# Side-chain swaps in a minibinder against an Ekhidna SiaC family protein

A binder at this site had to cover nonpolar helix surface while accommodating polar loops and charges of both signs, all otherwise in contact with water. The target was a SiaC family regulatory phosphoprotein domain-containing protein from Ekhidna, and the binder was a 75-residue miniprotein that met it with two helices.

Target sequence: MKESYIREATRTTPYACVNFQAGKIELQGRSSPENTMEFYEPFIRAITMIGKLNKEKIEADFKLMYFNTSSARCIYLIVKQLKRLEDSGKNVVINWYAEEDDEDMLETGMDFQDIVDINFNIIMTKSTDEYV

Starting binder: NEEVREMAEDVKRQIKEFEEFQEQVMENAREVFSQTDDPESPEVKEALSQIGIVGLLAKVLLLEIERLLEAMAAQ

The predicted pose of the binder on its target:
Amino acid sequence: MKESYIREATRTTPYACVNFQAGKIELQGRSSPENTMEFYEPFIRAITMIGKLNKEKIEADFKLMYFNTSSARCIYLIVKQLKRLEDSGKNVVINWYAEEDDEDMLETGMDFQDIVDINFNIIMTKSTDEYV
Amino acid sequence: NEEVREMAEDVKRQIKEFEEFQEQVMENAREVFSQTDDPESPEVKEALSQIGIVGLLAKVLLLEIERLLEAMAAQ
């Protein structure tokens, strides 16, 4: 049995991972794919498959630096799928990471948090600049 | 330059897709609300959630447009 669904990041698509054994989901990087559903559909299918497994706890980390409107719509579909898993009895937690000076990403995370009734955490991080 | 052209083409696609989505959401909402106003109805809850996401998508689209304008001004 495959342990994970993994897509490596490209210039226009984020790193995407569903770890079936750990119940961990991650999106990281930048998202502006030319064909948004082509990128996101298999990722969402992998998330749906977690519901068929005996994993009780599911944790989803959104570490996005940028995303376009069509990606935001797909993120909504992902959050709805996670809500369906929670409604089916899974213990689901969403973590939305944003740098503390990225007001737009923070506000967007809070907007998603308000729209869907799920355990949704906004996690502020500091910039990770190497100091000379 | 090529990066700005790619941003502009993406914004154009995002505007078109957003307008189509907004139209679908509003048409569904009109249909649902014409048949029920029960706030506990699954159909009403879904329609209200979709209206909320249209607002979020509009904000994201405006940010994209602002970034495009800033990139054009930097040329």

All structures and binding effects described here were computed, and none was measured experimentally. Each variant was built from and compared with the reference, the best design so far, initially the starting binder.

## D10Y

Binder Asp10, in helix 1, hydrogen-bonded to target Asn68. Carrying D10Y, the modelled complex appeared less stable than the reference, and the swap was dropped. Tyr10 bonded to target Asn68 and Ser70, but binder Glu6 and Gln14 lost contacts, suggesting that the ring disturbed its neighbours.

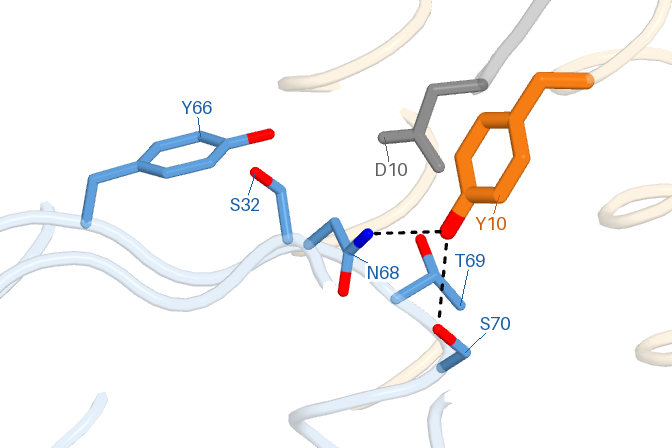
D10Y near target Asn68 and Ser70, with the old side chain gray, the new one orange and target residues blue. Throughout, dashed lines are the polar contacts of just the one model drawn; a bond that most other predictions lack is treated as absent in the text.

## E6R, Q14M and R67K

Binder Glu6 paired with target Arg11, Gln14 hydrogen-bonded to target Thr69 and Ser70, and Arg67 lay against target Tyr66. Predicted binding with these swaps worsened, and the reference stood. Arg6 found no steady partner, while Met14 and Lys67 only grazed the target. Lost polar pairing probably contributed.

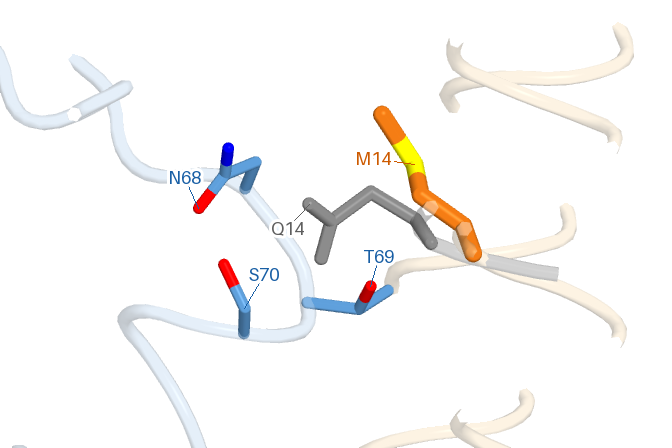
Q14M beside target Asn68, Thr69 and Ser70.

## V60A

Binder Val60, in helix 2, rested on target Phe67 and Thr69. The computed effect of V60A was a far looser hold, so valine stayed. Alanine only brushed Thr69, and removing two methyl groups probably left the centre of the interface underfilled.

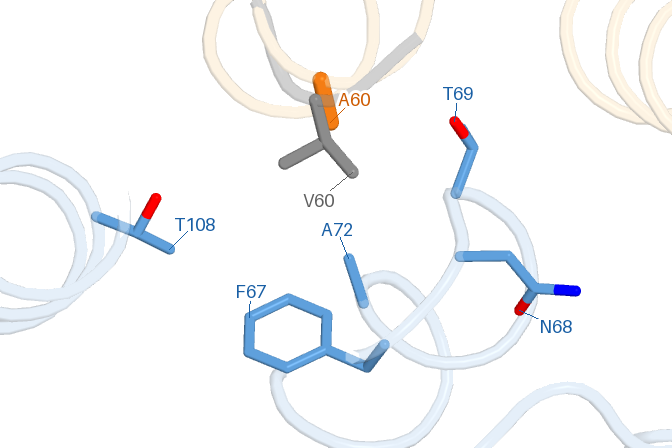
V60A among target Phe67, Thr69 and Ala72.

## R13H, E46D and L61F

Binder Arg13 grazed target Glu34, Glu46 paired with target Lys80, and the Leu61 backbone bonded to target Thr69. With all three swaps, the complex was expected to be less stable, and none was kept. Asp46 and Phe61 preserved their links, but His13 had no steady contact. Binder Gln14 and Ser49 lost hydrogen bonds, possibly through a shift in seating.

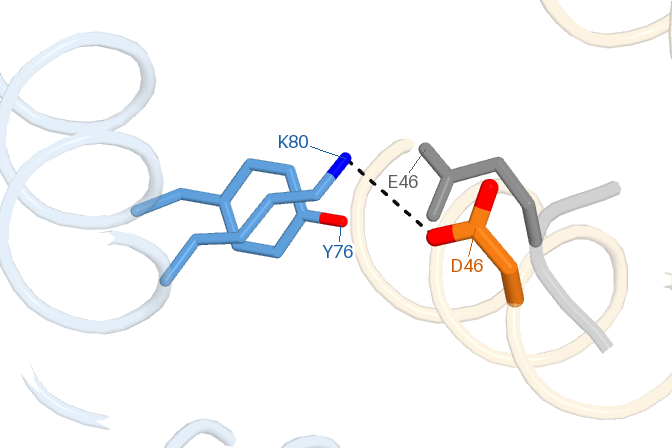
E46D near target Tyr76 and Lys80.

## E6W, D10H and E46M

The binder acids Glu6, Asp10 and Glu46 engaged target Arg11, Asn68 and Lys80, respectively. Predicted binding by this variant trailed that of the reference, which was retained. His10 still bonded to Asn68, but uncharged Trp6 and Met46 could not replace the salt bridges, a likely cost.

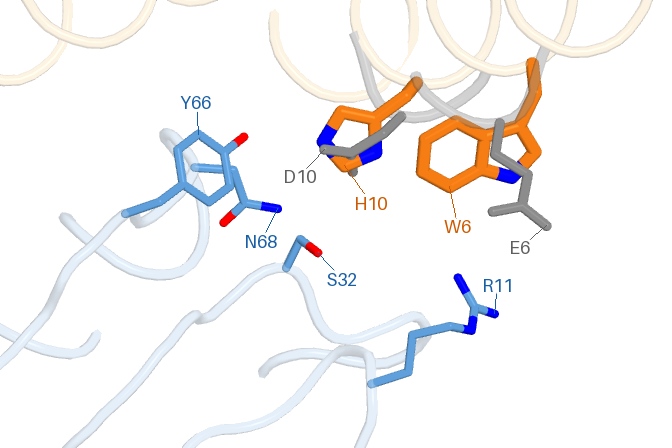
D10H and E6W near target Arg11 and Asn68.

## Q14D

Binder Gln14 lay against target Asn68, Thr69 and Ser70, hydrogen-bonding to the latter two. Carrying Q14D, the modelled complex appeared more stable, and this variant became the reference. Asp14 sat against Thr69 and Ser70, but hydrogen bonds were lost, so the contacts did not explain the gain. A carboxylate may suit the exposed backbone NH groups where this target helix begins.

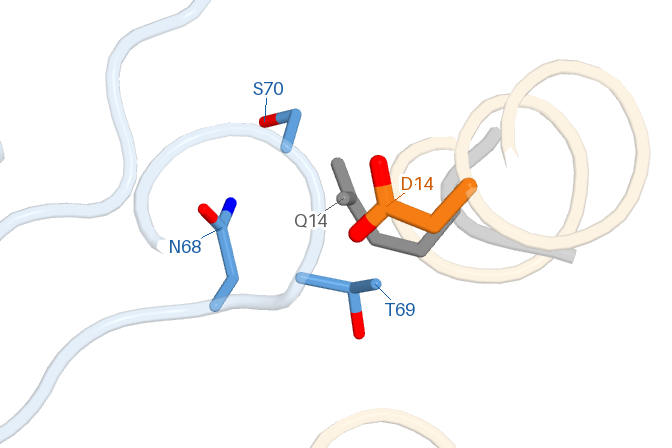
Q14D beside target Asn68, Thr69 and Ser70.

## K59Y

Binder Lys59 formed salt bridges with target Glu107 and Asp111. Predicted binding with K59Y worsened greatly, so lysine stayed. Tyrosine leaned on Glu107 but offered no positive charge, presumably leaving this acidic patch uncompensated.

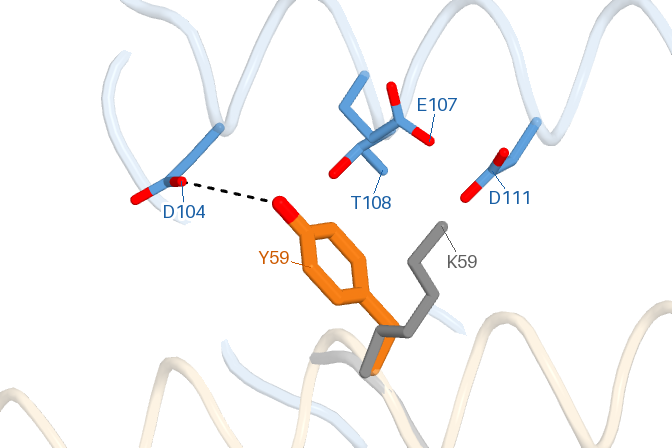
K59Y facing target Glu107 and Asp111.

## E6R, L56S and L61N

Binder Glu6 paired with target Arg11, Leu56 covered target Asp111, Phe112 and Ile115, and Leu61 met target Thr69. The computed effect was a far looser hold, and the variant was discarded. It could not be placed reliably on the target, leaving its contacts unknown. Replacing two leucines with polar residues may have undermined hydrophobic packing.

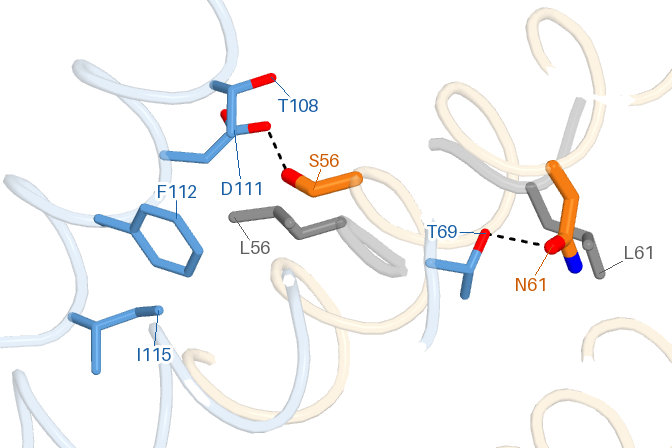
L56S and L61N with target Thr69, Phe112 and Ile115.

## E46F, G52T and V60S

Binder Glu46 paired with target Lys80, Gly52 skimmed target Ile115, and Val60 nestled against target Phe67, Thr69 and Ala72. With these swaps, the complex was expected to be far less stable, and the reference stood. No dependable binding arrangement emerged. The result echoed V60A, although the lost charge or added bulk could also have contributed.

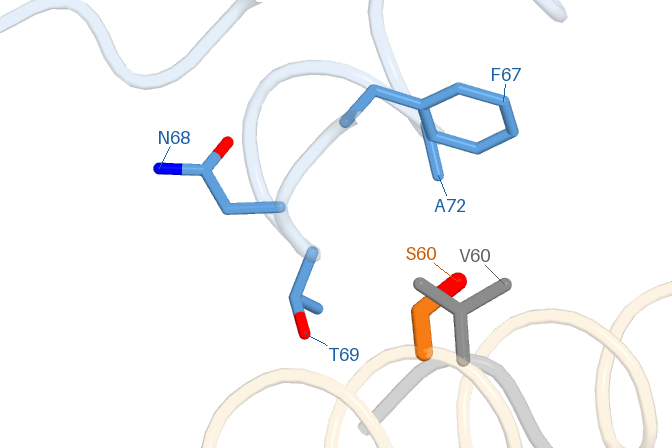
V60S with target Phe67, Thr69 and Ala72.

## E6D, D14Q and E64Y

Binder Glu6 paired with target Arg11, Asp14 touched target Thr69 and Ser70, and Glu64 bonded to the backbone and side chain of Thr69. Predicted binding by this variant fell far behind the reference, and it was dropped. Asp6 scarcely reached Arg11, Gln14 regained its hydrogen bonds, and Tyr64 kept only contact with target Asn68. Losing the bonds from position 64 probably compounded the reversal of Q14D.

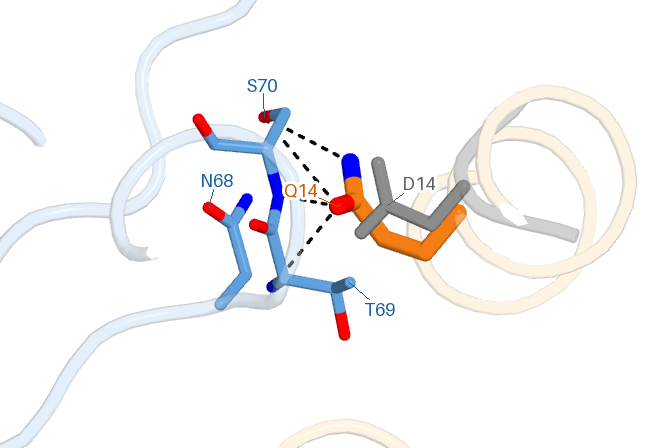
D14Q beside target Asn68, Thr69 and Ser70.

## F21V, I53L and E64Q

Binder Phe21 rested on target Arg73, Ile53 on target Tyr76, Phe112 and Ile115, and Glu64 bonded to target Thr69. Carrying these swaps, the modelled complex appeared more stable, and all three joined Q14D in the reference. Val21 and Gln64 preserved their predecessors' contacts, while Leu53 kept Tyr76. Binder Asp10 and Glu17 gained contacts with target Asn68 and Ser70, respectively, so helix 1 may have seated better. No single swap could be credited.

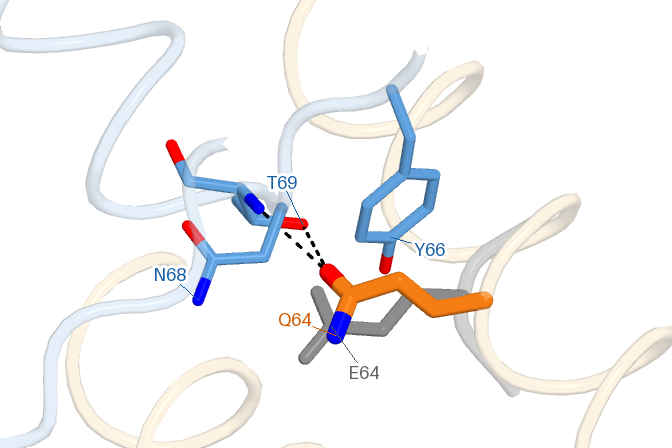
E64Q near target Tyr66, Asn68 and Thr69.

## E9R

Binder Glu9 had no lasting contact with the target. Predicted binding with E9R held about level, and the reference was unchanged. Arg9 also lacked a partner, which probably explained why reversing the charge mattered little.

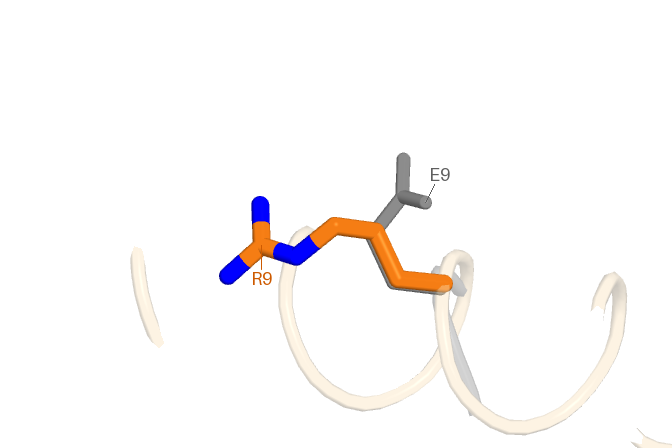
E9R, with no target residue close enough to draw.

## R13M, S49E and Q64V

Binder Arg13 grazed target Pro33 and Glu34, Ser49 bonded to target Tyr76 and the Ile115 backbone, and Gln64 bonded to target Thr69. The computed effect was a far looser hold, and the swaps were dropped. Glu49 gained a salt bridge with target Lys80, but Val64 lost the bonds to Thr69, and binder Glu6 and Asp10 lost their partners. As with E64Y, position 64 was a plausible but unisolated cause.

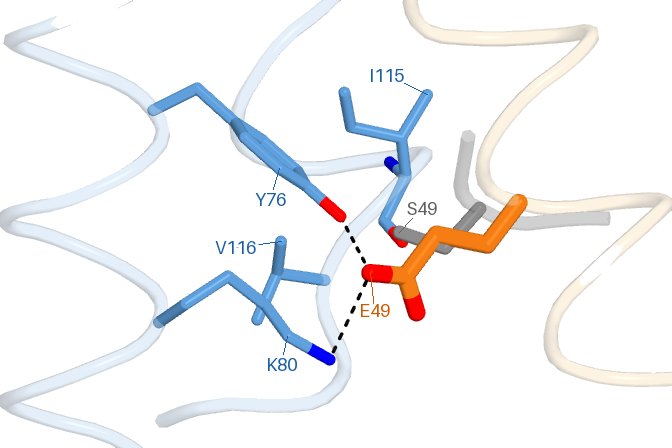
S49E among target Tyr76, Lys80 and Ile115.

## E17L, L63A and Q64E

Binder Glu17 touched target Ser70 and paired with Arg73, Leu63 met target Asp104, and Gln64 bonded to target Thr69. With these swaps, the complex was expected to be about as stable as before, so the reference remained. Leu17 lay against both former partners, Ala63 lost contact, and Glu64 maintained the hydrogen bonds. Either glutamate or glutamine thus seemed workable at 64, though offsetting effects were possible.

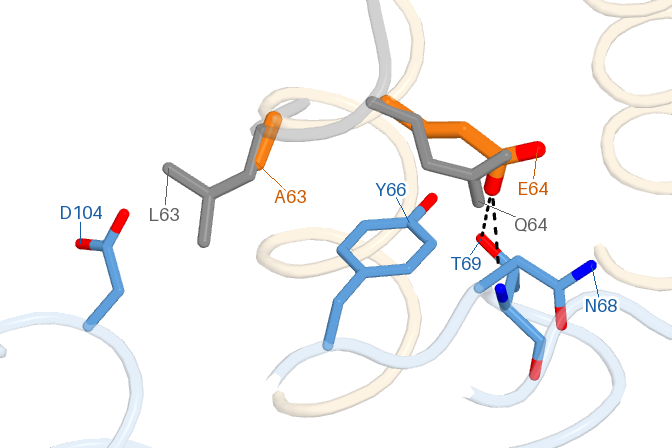
Q64E and L63A near target Asn68, Thr69 and Asp104.

## L63S

Binder Leu63 lay against target Asp104. Predicted binding by the L63S variant resembled that of the reference, which stayed. Serine hydrogen-bonded to Asp104, perhaps trading one modest interaction for another.

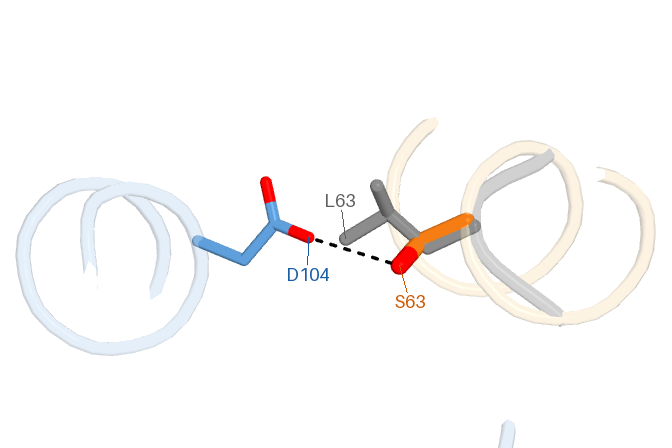
L63S beside target Asp104.

## L63K

Lysine next replaced binder Leu63 opposite target Asp104. Carrying L63K, the modelled complex appeared about as stable as the reference, and leucine was retained. Lys63 added a salt bridge to Asp104, whose benefit may have been cancelled by the cost of displacing water from the charges.

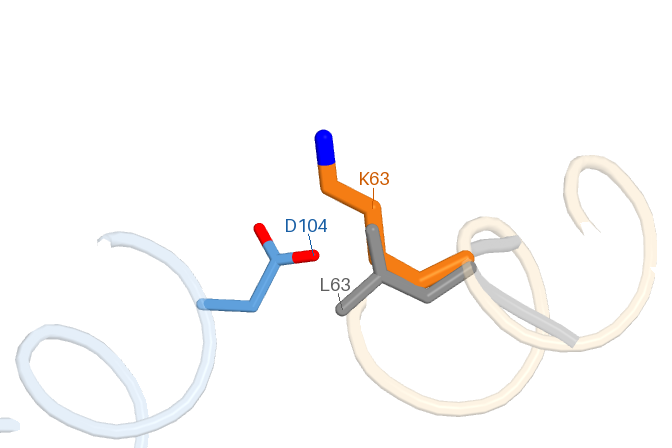
L63K beside target Asp104.

## What the predictions favored

The best design carried Q14D, F21V, I53L and E64Q. It was predicted to bind far better than the starting binder, through a confidently modelled interface.

Final binder: NEEVREMAEDVKRDIKEFEEVQEQVMENAREVFSQTDDPESPEVKEALSQIGLVGLLAKVLLLQIERLLEAMAAQ

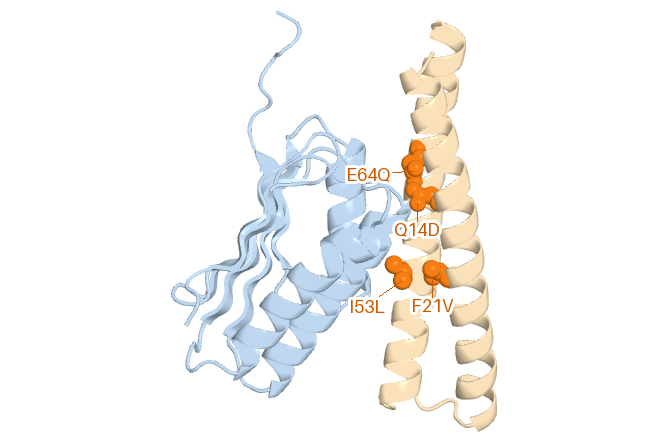
The final complex, with the target pale blue, the binder pale orange and side chains differing from the start as orange spheres.

The predictions favored a binder that enclosed target Thr69 with aspartate at 14, the nonpolar bulk of valine at 60 and, apparently, hydrogen-bonding glutamine or glutamate at 64. They also favored a positive charge at binder position 59, facing target Glu107 and Asp111. Single swaps gave the clearest evidence for positions 14, 59 and 60.

Binder leucines 53, 56 and 57 covered the target's helices, although Leu57 was never varied. Grouped swaps suggested keeping binder Glu6 and Glu46 opposite target Arg11 and Lys80, whereas binder positions 9 and 63 tolerated the swaps tried. The predictions disfavored shrinking Val60, placing tyrosine at 10 or 59 and, less certainly, making the leucines at 56 and 61 polar or giving up the hydrogen bonds from 64 to target Thr69.